The target is a surface-adhesin E family protein from Acinetobacter, and the sequence shown may represent a single domain. Its binding site spans a set of strands, the adjoining loops and part of a helix. The binder is a 75-residue, three-helix miniprotein. All structures and binding effects described here are computed, not measured.

Target sequence: MNFKNVLILSICGLISTNSFSESNWELIGKNEVGVYYEIKPDSISSINQSYPRATHKAWIKSVVVEDKIQDGLAVGDYNLSLMYFDCENNTLGVKSSTNYVKQKNGTVKNILLTSYLSSMFDVIPGSIGNVVYDRVCN

Starting binder sequence: MKEQILKLMKEAVEQLKEAKKDGDEKDIDIKGDEFESLFSQLLQMYIFFGYDEKNNNYKDVKEIKKEMKEIKKEL

Co-folded model of the target and the binder:
């Protein structure tokens, strides 16, 4: 796979809409490694996609509330991921994922990673992914 | 799941190596930032997909983080 077509985004947001600030996020839970997970219920939508095979998509937010794993994200940093779900085959994956990292100057650096297509994973029973999958597919 | 996350990390390292051979200094800097974000995003995917919210294994997270760091060193 060639990264030459990976988009580099320098986001200069001039959007003055309330849609992002008015978003409803539903809490899924907090794990022991210091991350809160939320799903946006009005983002759950049906799709008809063959590759990767997916029946639904939804936005998932994760927020670092304790920096236990020291992965380059600090408390208050968050991730927004657009996820695919195959409600027929019990799989899910990530279409795109963006970290939002607060800088010392008060701005937020956002780094987009597009990771999709062939990266669907089996839902693991009892995982947070299982809870999200059930919320989307049931 | 762990094996697939590590495979994605290996593929990303190989692709950055190819970009370095192309020699565009600005592109290399951009790819470096992408790797820092990729590292955290893949680790978060592993945590998301692989952990029961009630039975999380912090030691396992540290171990996959270490394996991903070893793969990254090939850059």
């Amino acid at each position: 796979m060639n990264f030459k077509n990976v988009l580099i985004l320098s986001i200069c947001g001039l959007i003055s809409t309330n849609s992002f600030s008015e978003s409803n996020w539903e809490l899924i839970g907090k794990n022991e490694v210091g991350v809160y997970y939320e799903i946006k219920p009005d983002s759950i939508s049906s799709i008809n996609q063959s590759y990767p095979r997916a029946t639904h998509k939804a936005w998932i937010k994760s927020v670092v509330v304790e920096d236990k794993i020291q992965d380059g994200l600090a408390v208050g940093d968050y991730n927004l991921s657009l996820m695919y779900f195959d409600c027929e085959n019990n799989t899910l994956g990530v279409k795109s994922s963006t970290n939002y990292v607060k800088q010392k100057n008060g701005t937020v650096k956002n780094i987009l990673l597009t990771s999709y297509l062939s990266s669907m994973f089996d839902v693991i029973p009892g995982s947070i992914g299982n809870v999200v999958y059930d919320r989307v597919c049931n | 799941m762990k094996e697939q996350i590590l495979k994605l990390m290996k593929e990303a390292v190989e692709q950055l190596k190819e970009a370095k051979k192309d020699g565009d200094e600005k592109d290399i800097d951009i790819k470096g930032d992408e790797f820092e974000s990729l590292f955290s995003q893949l680790l978060q995917m592993y945590i998301f997909f692989g952990y029961d919210e009630k039975n999380n294994n912090y030691k396992d997270v540290k171990e996959i983080k270490k394996e991903m760091k070893e793969i990254k060193k090939e850059l």

Helix 2 of the starting binder makes most of the contacts. Its Asp33 forms a salt bridge with target Lys109, its Ser40, Gln41 and Gln44 supply hydrogen bonds, and its Phe48 sits in a largely hydrophobic patch. Each trial applies substitutions to the parent, the best binder so far. Residues belong to the binder unless identified as the target's.

## Trial 1: Lys31Asp

Relative to the parent, the Lys31Asp variant is predicted to bind worse. Lys31, in helix 2, has no stable target contact, and the variant yields no reliable pose, so contacts do not explain the cost of this charge reversal. The parent is retained.

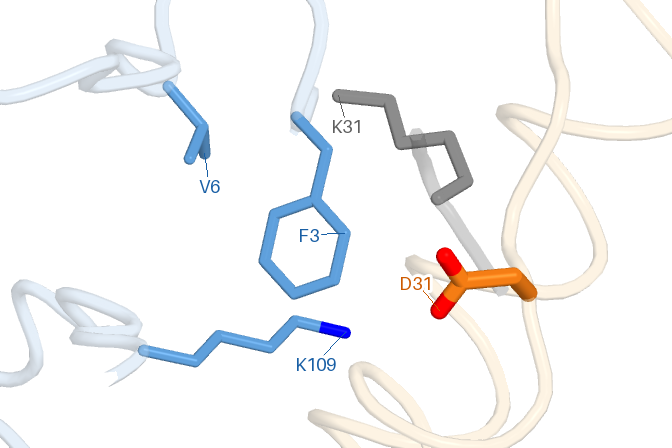
Lys31Asp is overlaid on the parent's pose, with the old side chain gray, the new one orange, and target Phe3, Val6 and Lys109 blue. The close-ups each come from a single predicted structure, whose polar contacts are dashed; the text goes by what most predictions agree on, which may be fewer bonds.

## Trial 2: Glu36Arg and Phe49Leu

Predicted binding with Glu36Arg and Phe49Leu improves. In helix 2, Arg36 grazes target Asp71, whereas Glu36 has no persistent partner. Leu49 keeps the phenylalanine's contact with target Phe121 but not with target Leu92. A positive charge near an aspartate may help, as may a smaller hydrophobic side chain, but neither is tested alone. Both substitutions are carried forward.

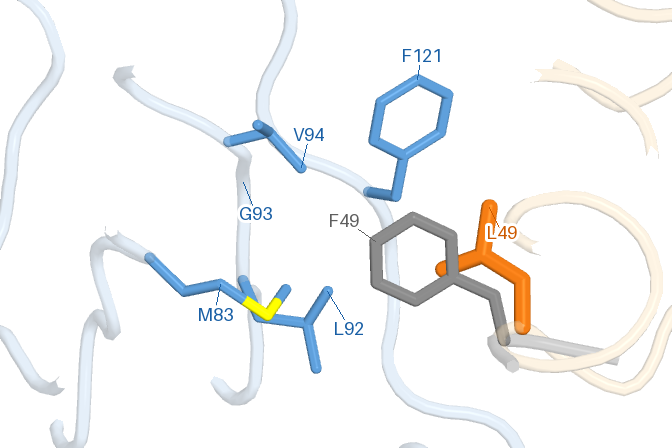
Phe49Leu is shown with target Met83, Leu92, Val94 and Phe121.

## Trial 3: Leu42Val and Leu49Gln

Leu42Val with Leu49Gln is predicted to weaken binding greatly. In the parent's helix 2, Leu42 lies against target Tyr116 and Leu117, and Leu49 against target Phe121. The variant cannot be placed confidently. Shortening one leucine and making the other polar plausibly undermines both hydrophobic contacts, and the pair is discarded.

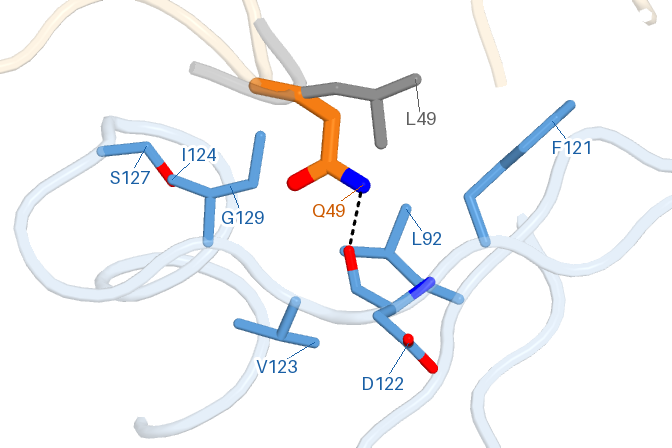
Leu49Gln is shown with target Leu92, Phe121, Ile124 and Ser127.

## Trial 4: Lys2Phe

If the binder acquires Lys2Phe, the complex is expected to be about as stable as before. Unlike the lysine, Phe2 in helix 1 packs against target Phe121, but Ile5 loses its contact with that ring. One hydrophobic contact may simply replace another. The parent stands.

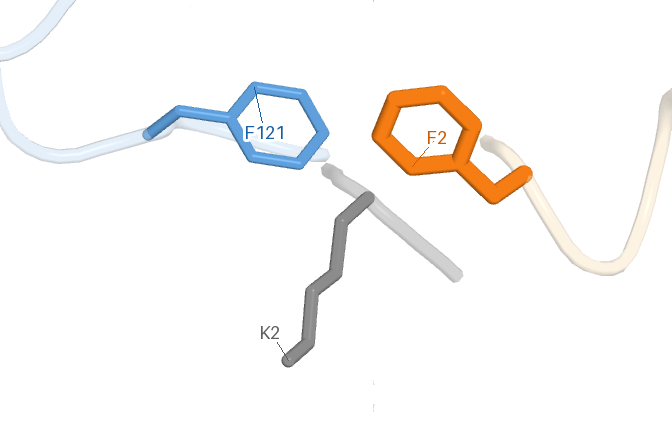
Lys2Phe is shown beside target Phe121, with the parent overlaid on the new pose.

## Trial 5: Leu38Val

Compared with the parent, the Leu38Val variant is predicted to bind about the same. Leu38, in helix 2, contacts target Leu113 and Tyr116, while the shorter valine reaches only the former. That second contact appears dispensable here, but the substitution is not adopted.

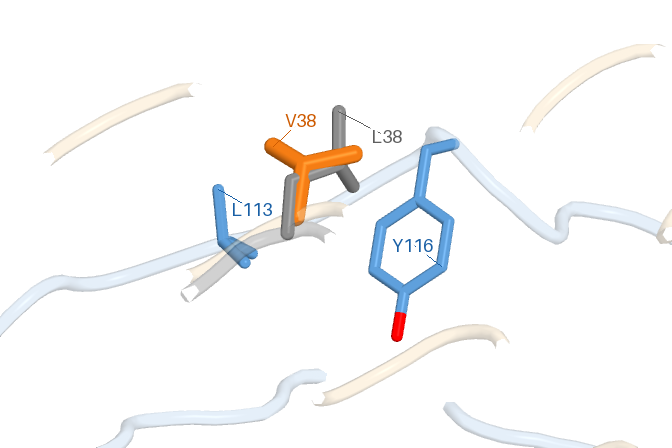
Leu38Val is shown with target Leu113 and Tyr116.

## Trial 6: Gln41Ala and Lys72His

Modelled binding with Gln41Ala and Lys72His worsens. Gln41, in helix 2, hydrogen-bonds to target Ser97 and Asn99. Alanine lacks the amide and keeps only the packing against target Leu113. In helix 3, His72 loses the lysine's marginal contact with target Gly72. The missing hydrogen bonds seem the likelier cause, although the effects are not separated. Neither substitution is kept.

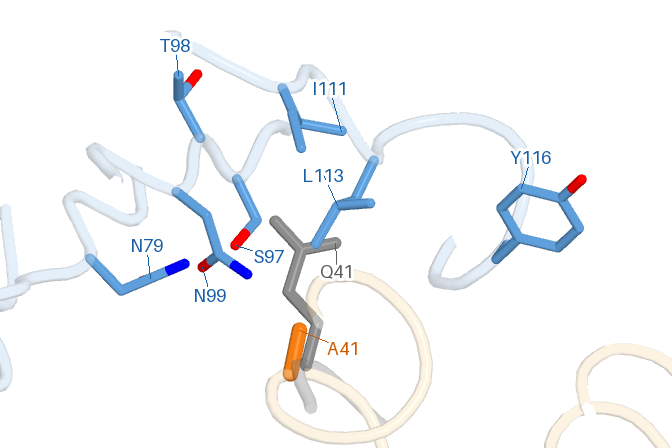
Gln41Ala is shown with target Asn79, Ser97, Asn99 and Leu113.

## Trial 7: Lys54Tyr

Lys54Tyr is predicted to leave binding essentially unchanged. Neither side chain at this loop position engages the target consistently, so the added ring presumably has nothing to bury itself against. The parent remains.

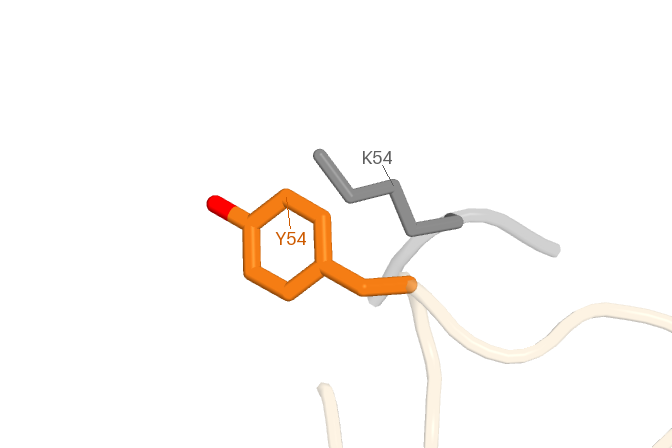
Lys54Tyr is shown with no target residue near enough to draw.

## Trial 8: Leu49Val and Tyr58Phe

With Leu49Val and Tyr58Phe, the complex is expected to be less stable. Val49 exchanges packing against target Phe121 for glancing contacts with target Leu92, Ile124 and Ser127. Loop residue 58 contacts target Val33 with or without its hydroxyl. Looser packing at position 49 may contribute, as may a new approach of Glu53 to the like-charged target Glu32. Both substitutions are dropped.

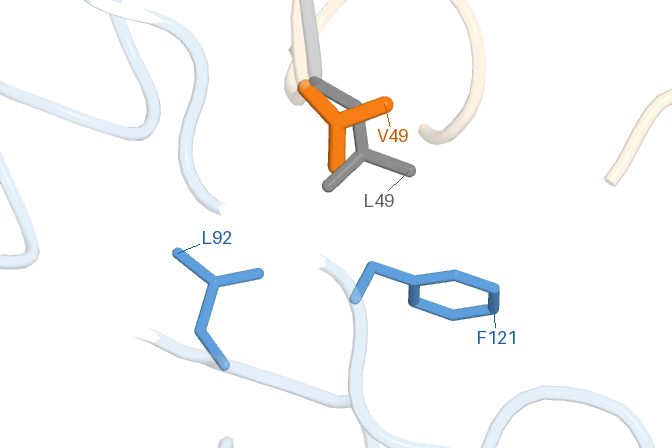
Leu49Val is shown with target Leu92 and Phe121.

## Trial 9: Glu34Tyr

Relative to the parent, the Glu34Tyr variant is predicted to bind better. Glu34, in helix 2, only brushes target Ile111 and Leu113, whereas tyrosine packs against the latter. An aromatic ring probably suits this nonpolar surface better than a carboxylate. Gln41 also switches its hydrogen bonding from target Ser97 and Asn99 to target Asn79. This variant becomes the parent.

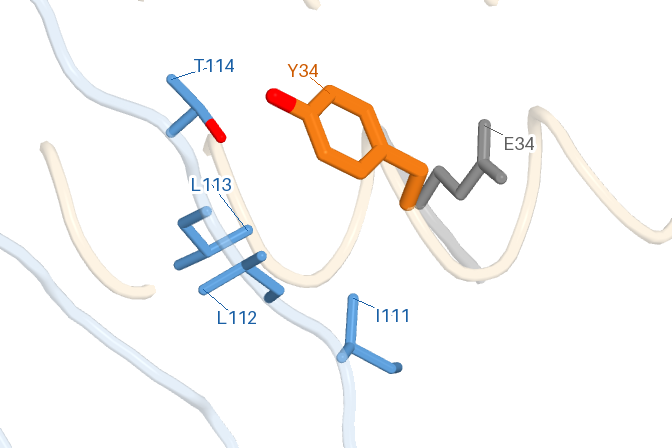
Glu34Tyr is shown with target Ile111, Leu112, Leu113 and Thr114.

## Trial 10: Leu8Pro and Leu43Trp

Computed binding with Leu8Pro and Leu43Trp worsens. Leu8 skims target Leu117 and Pro8 packs against target Tyr116, but proline lacks a backbone amide hydrogen and may distort helix 1. In helix 2, the bulky Trp43 makes only slight contact with target Ile69, where leucine packs properly. Either change could be responsible, and neither is kept.

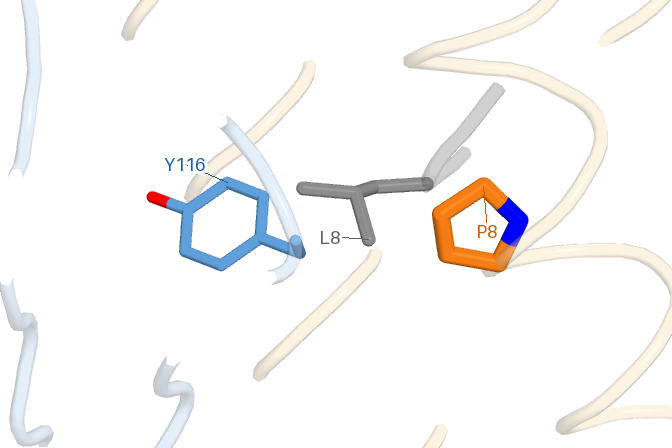
Leu8Pro is shown beside target Tyr116, with the parent overlaid on the new pose.

## Trial 11: Leu38Glu and Lys72Leu

Leu38Glu with Lys72Leu is predicted to weaken binding sharply. Glu38 still contacts target Leu113 and adds hydrogen bonds to target Thr114 and Ser115, but the pose shifts and Tyr34 loses its packing. Leu72 gives up a faint contact with target Gly72. The new bonds may not repay the cost of placing a charge against a hydrophobic surface. The parent is retained.

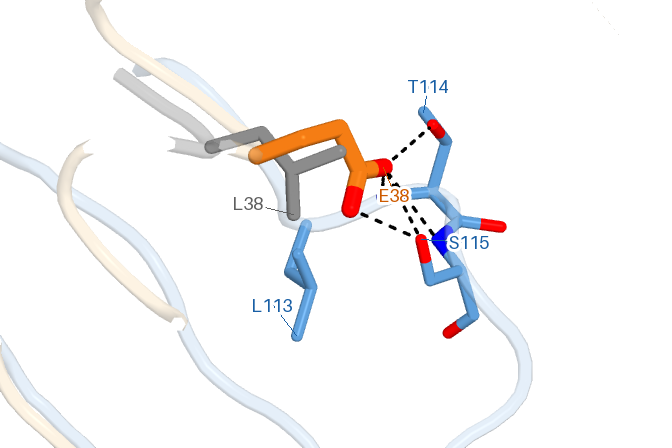
Leu38Glu is shown with target Leu113, Thr114 and Ser115.

## Trial 12: Arg36Ser and Phe48Leu

If the binder acquires Arg36Ser and Phe48Leu, the modelled complex is about as stable as before. Ser36, like arginine, grazes target Asp71. Leu48 keeps target Tyr37 and Gly129 as partners, including a backbone hydrogen bond to the glycine, but loses target Met83, Leu92, Ile128 and Val132. New hydrogen bonds from Gln41 and Gln44 may compensate. The pair is not adopted.

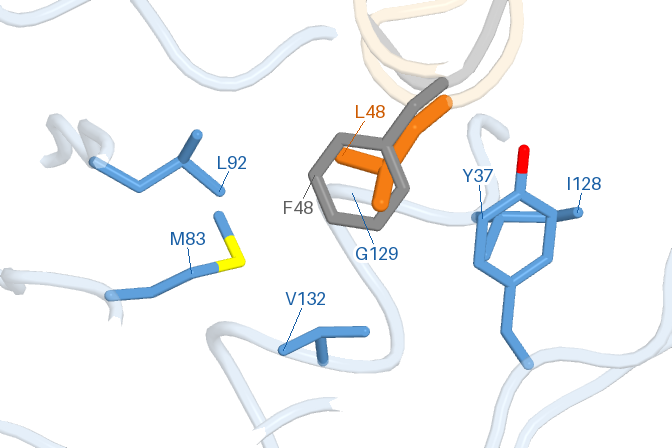
Phe48Leu is shown with target Tyr37, Met83, Leu92, Ile128, Gly129 and Val132.

## Trial 13: Leu42Tyr and Leu49Val

Against the parent, the variant with Leu42Tyr and Leu49Val is predicted to bind far worse. Tyr42 loses the leucine's packing against target Leu117. Val49 here keeps contact with target Phe121, reaches target Leu92 and forms a backbone hydrogen bond with target Ile124. This suggests a poor fit for the larger residue at position 42, although valine may share the blame. Both are discarded.

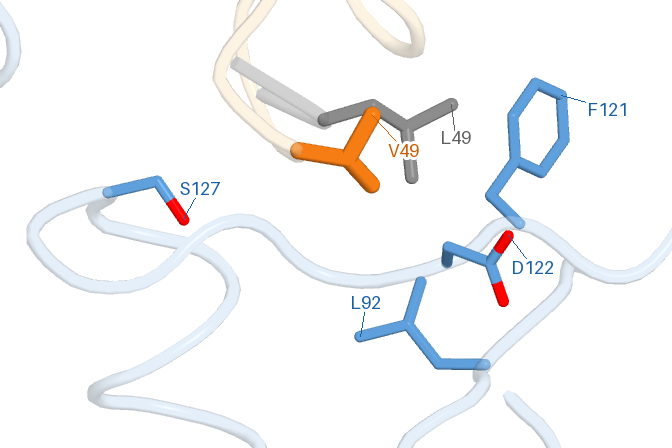
Leu49Val is shown with target Leu92, Phe121, Asp122 and Ser127.

## Trial 14: Asp29Lys and Lys65Leu

Predicted binding with Asp29Lys and Lys65Leu improves. In helix 3, Lys65 scarcely reaches target Ile69, whereas leucine packs against target Ile69 and Asp71. Binder Lys69 also gains a hydrogen bond to that loop's backbone. In helix 2, Lys29 replaces an unengaged aspartate and sits near target Lys109, a potentially repulsive pairing. Closer packing of helix 3 is thus the more plausible benefit, though it is not isolated. Both substitutions are carried forward.

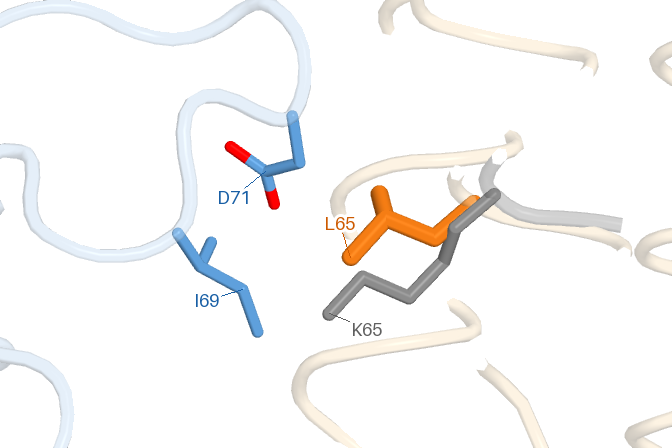
Lys65Leu is shown with target Ile69 and Asp71.

## Trial 15: Asp33Leu and Phe39Gln

Asp33Leu with Phe39Gln is predicted to weaken binding greatly. In helix 2, Leu33 replaces the salt bridge to target Lys109 with weak contacts to that lysine and target Ile111. Gln39 loses the phenylalanine's slight contact with target Asp71. Losing the charge pair is a likely contributor, and the parent stands.

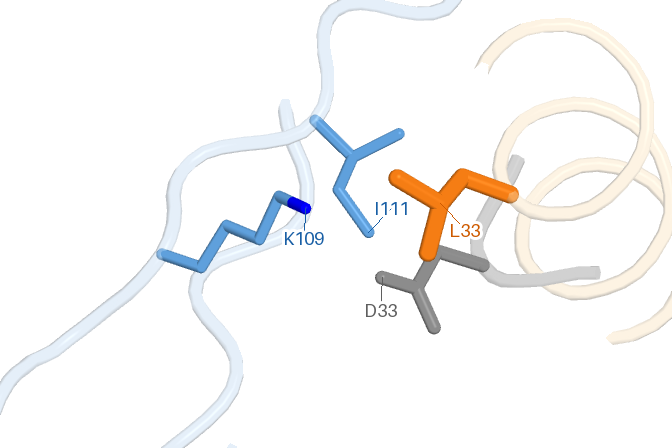
Asp33Leu is shown with target Lys109 and Ile111.

## Trial 16: Asp33Leu and Ile47Ser

With Asp33Leu and Ile47Ser, the complex is expected to be far less stable. No dependable pose emerges. The substitutions remove both the carboxylate that pairs with target Lys109 and the helix 2 isoleucine that rests on target Asn31 and Val33, possibly loosening two widely spaced anchors. Neither is kept.

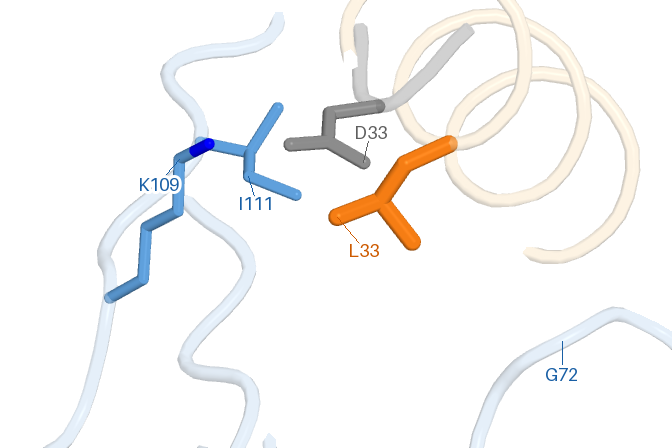
Asp33Leu is shown with target Gly72, Lys109 and Ile111.

## Trial 17: Lys2Phe

Relative to the current parent, the Lys2Phe variant is predicted to bind far worse. As in trial 4, Phe2 gains contact with target Phe121 while Ile5 loses it. This time the pose shifts, separating Tyr34 from target Leu113 and breaking the hydrogen bond between Gln4 and target Ser119. The effect appears to depend on the surrounding design, and the substitution is dropped.

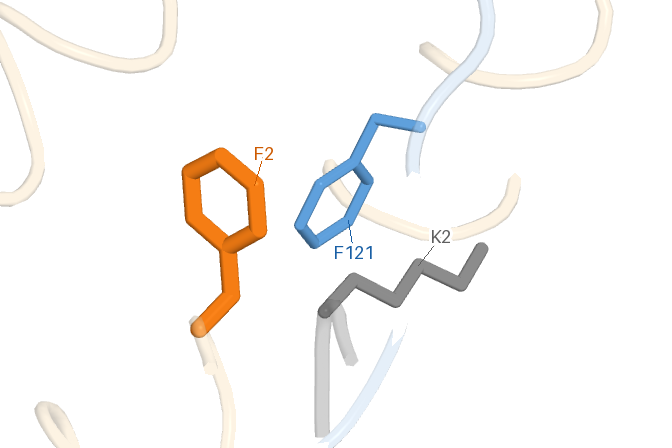
Lys2Phe is shown beside target Phe121, with the parent overlaid on the new pose.

## Trial 18: Ile47Ser and Lys69Arg

Modelled binding with Ile47Ser and Lys69Arg worsens sharply. In the parent, Ile47 contacts target Asn31 and Val33, while Lys69 bonds to the backbone of target Ile69 and lies against target Gln70. As in trial 16, a Ser47 variant has no reliable pose, which implicates the lost isoleucine packing without isolating it. The parent is retained.

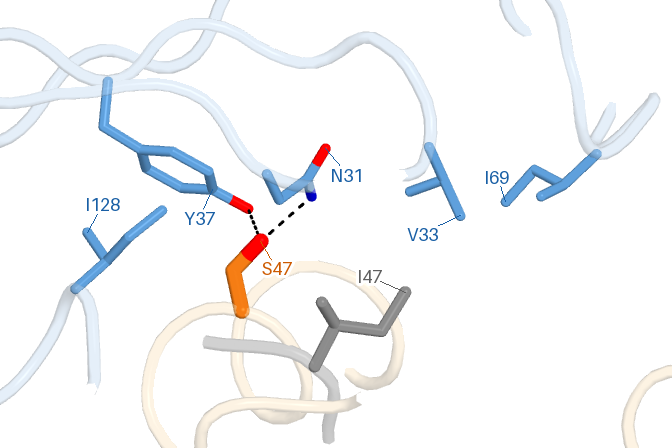
Ile47Ser is shown with target Asn31, Val33, Tyr37, Ile69 and Ile128.

## What the predictions favor

The best design comes from trial 14 and carries Asp29Lys, Glu34Tyr, Glu36Arg, Phe49Leu and Lys65Leu. It is predicted to bind far better than the starting binder, with a confidently modelled interface.

Final binder sequence: MKEQILKLMKEAVEQLKEAKKDGDEKDIKIKGDYFRSLFSQLLQMYIFLGYDEKNNNYKDVKEILKEMKEIKKEL

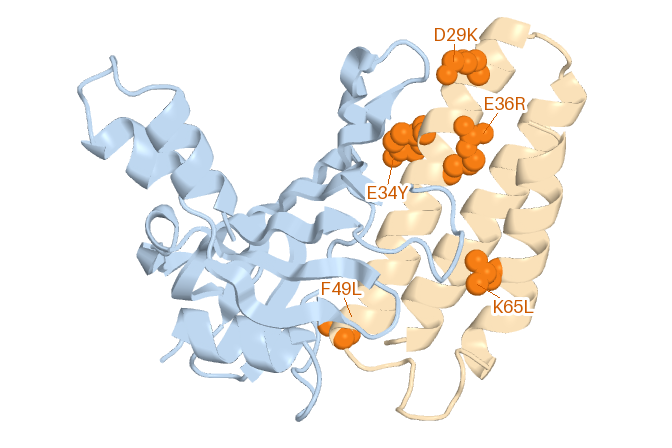
The final complex is shown with the target pale blue, the binder pale orange and the substituted side chains as orange spheres.

The predictions favor an interface carried by helix 2, with hydrophobic side chains matched to the target's nonpolar patches: Tyr34 on target Leu113, Leu42 on target Tyr116 and Leu117, Ile47 on target Val33, and Leu49 on target Phe121. Position 38 accepts leucine or valine. Phe48 packs broadly around target Tyr37, though leucine is tolerated alongside Arg36Ser. The favored polar residues are an acid at position 33, facing target Lys109, and a hydrogen-bonding amide at position 41. Leu65 and Lys69 add support from helix 3 at the loop around target Ile69.

Many of these preferences are inferred from paired substitutions. With that caveat, the predictions argue against an acid at position 31 or 38, leucine at 33, alanine at 41, valine or tyrosine at 42, serine at 47, and glutamine or valine at 49. They also discourage proline within helix 1, tryptophan at 43, and new contacts, such as that of Phe2, that come at the expense of existing packing.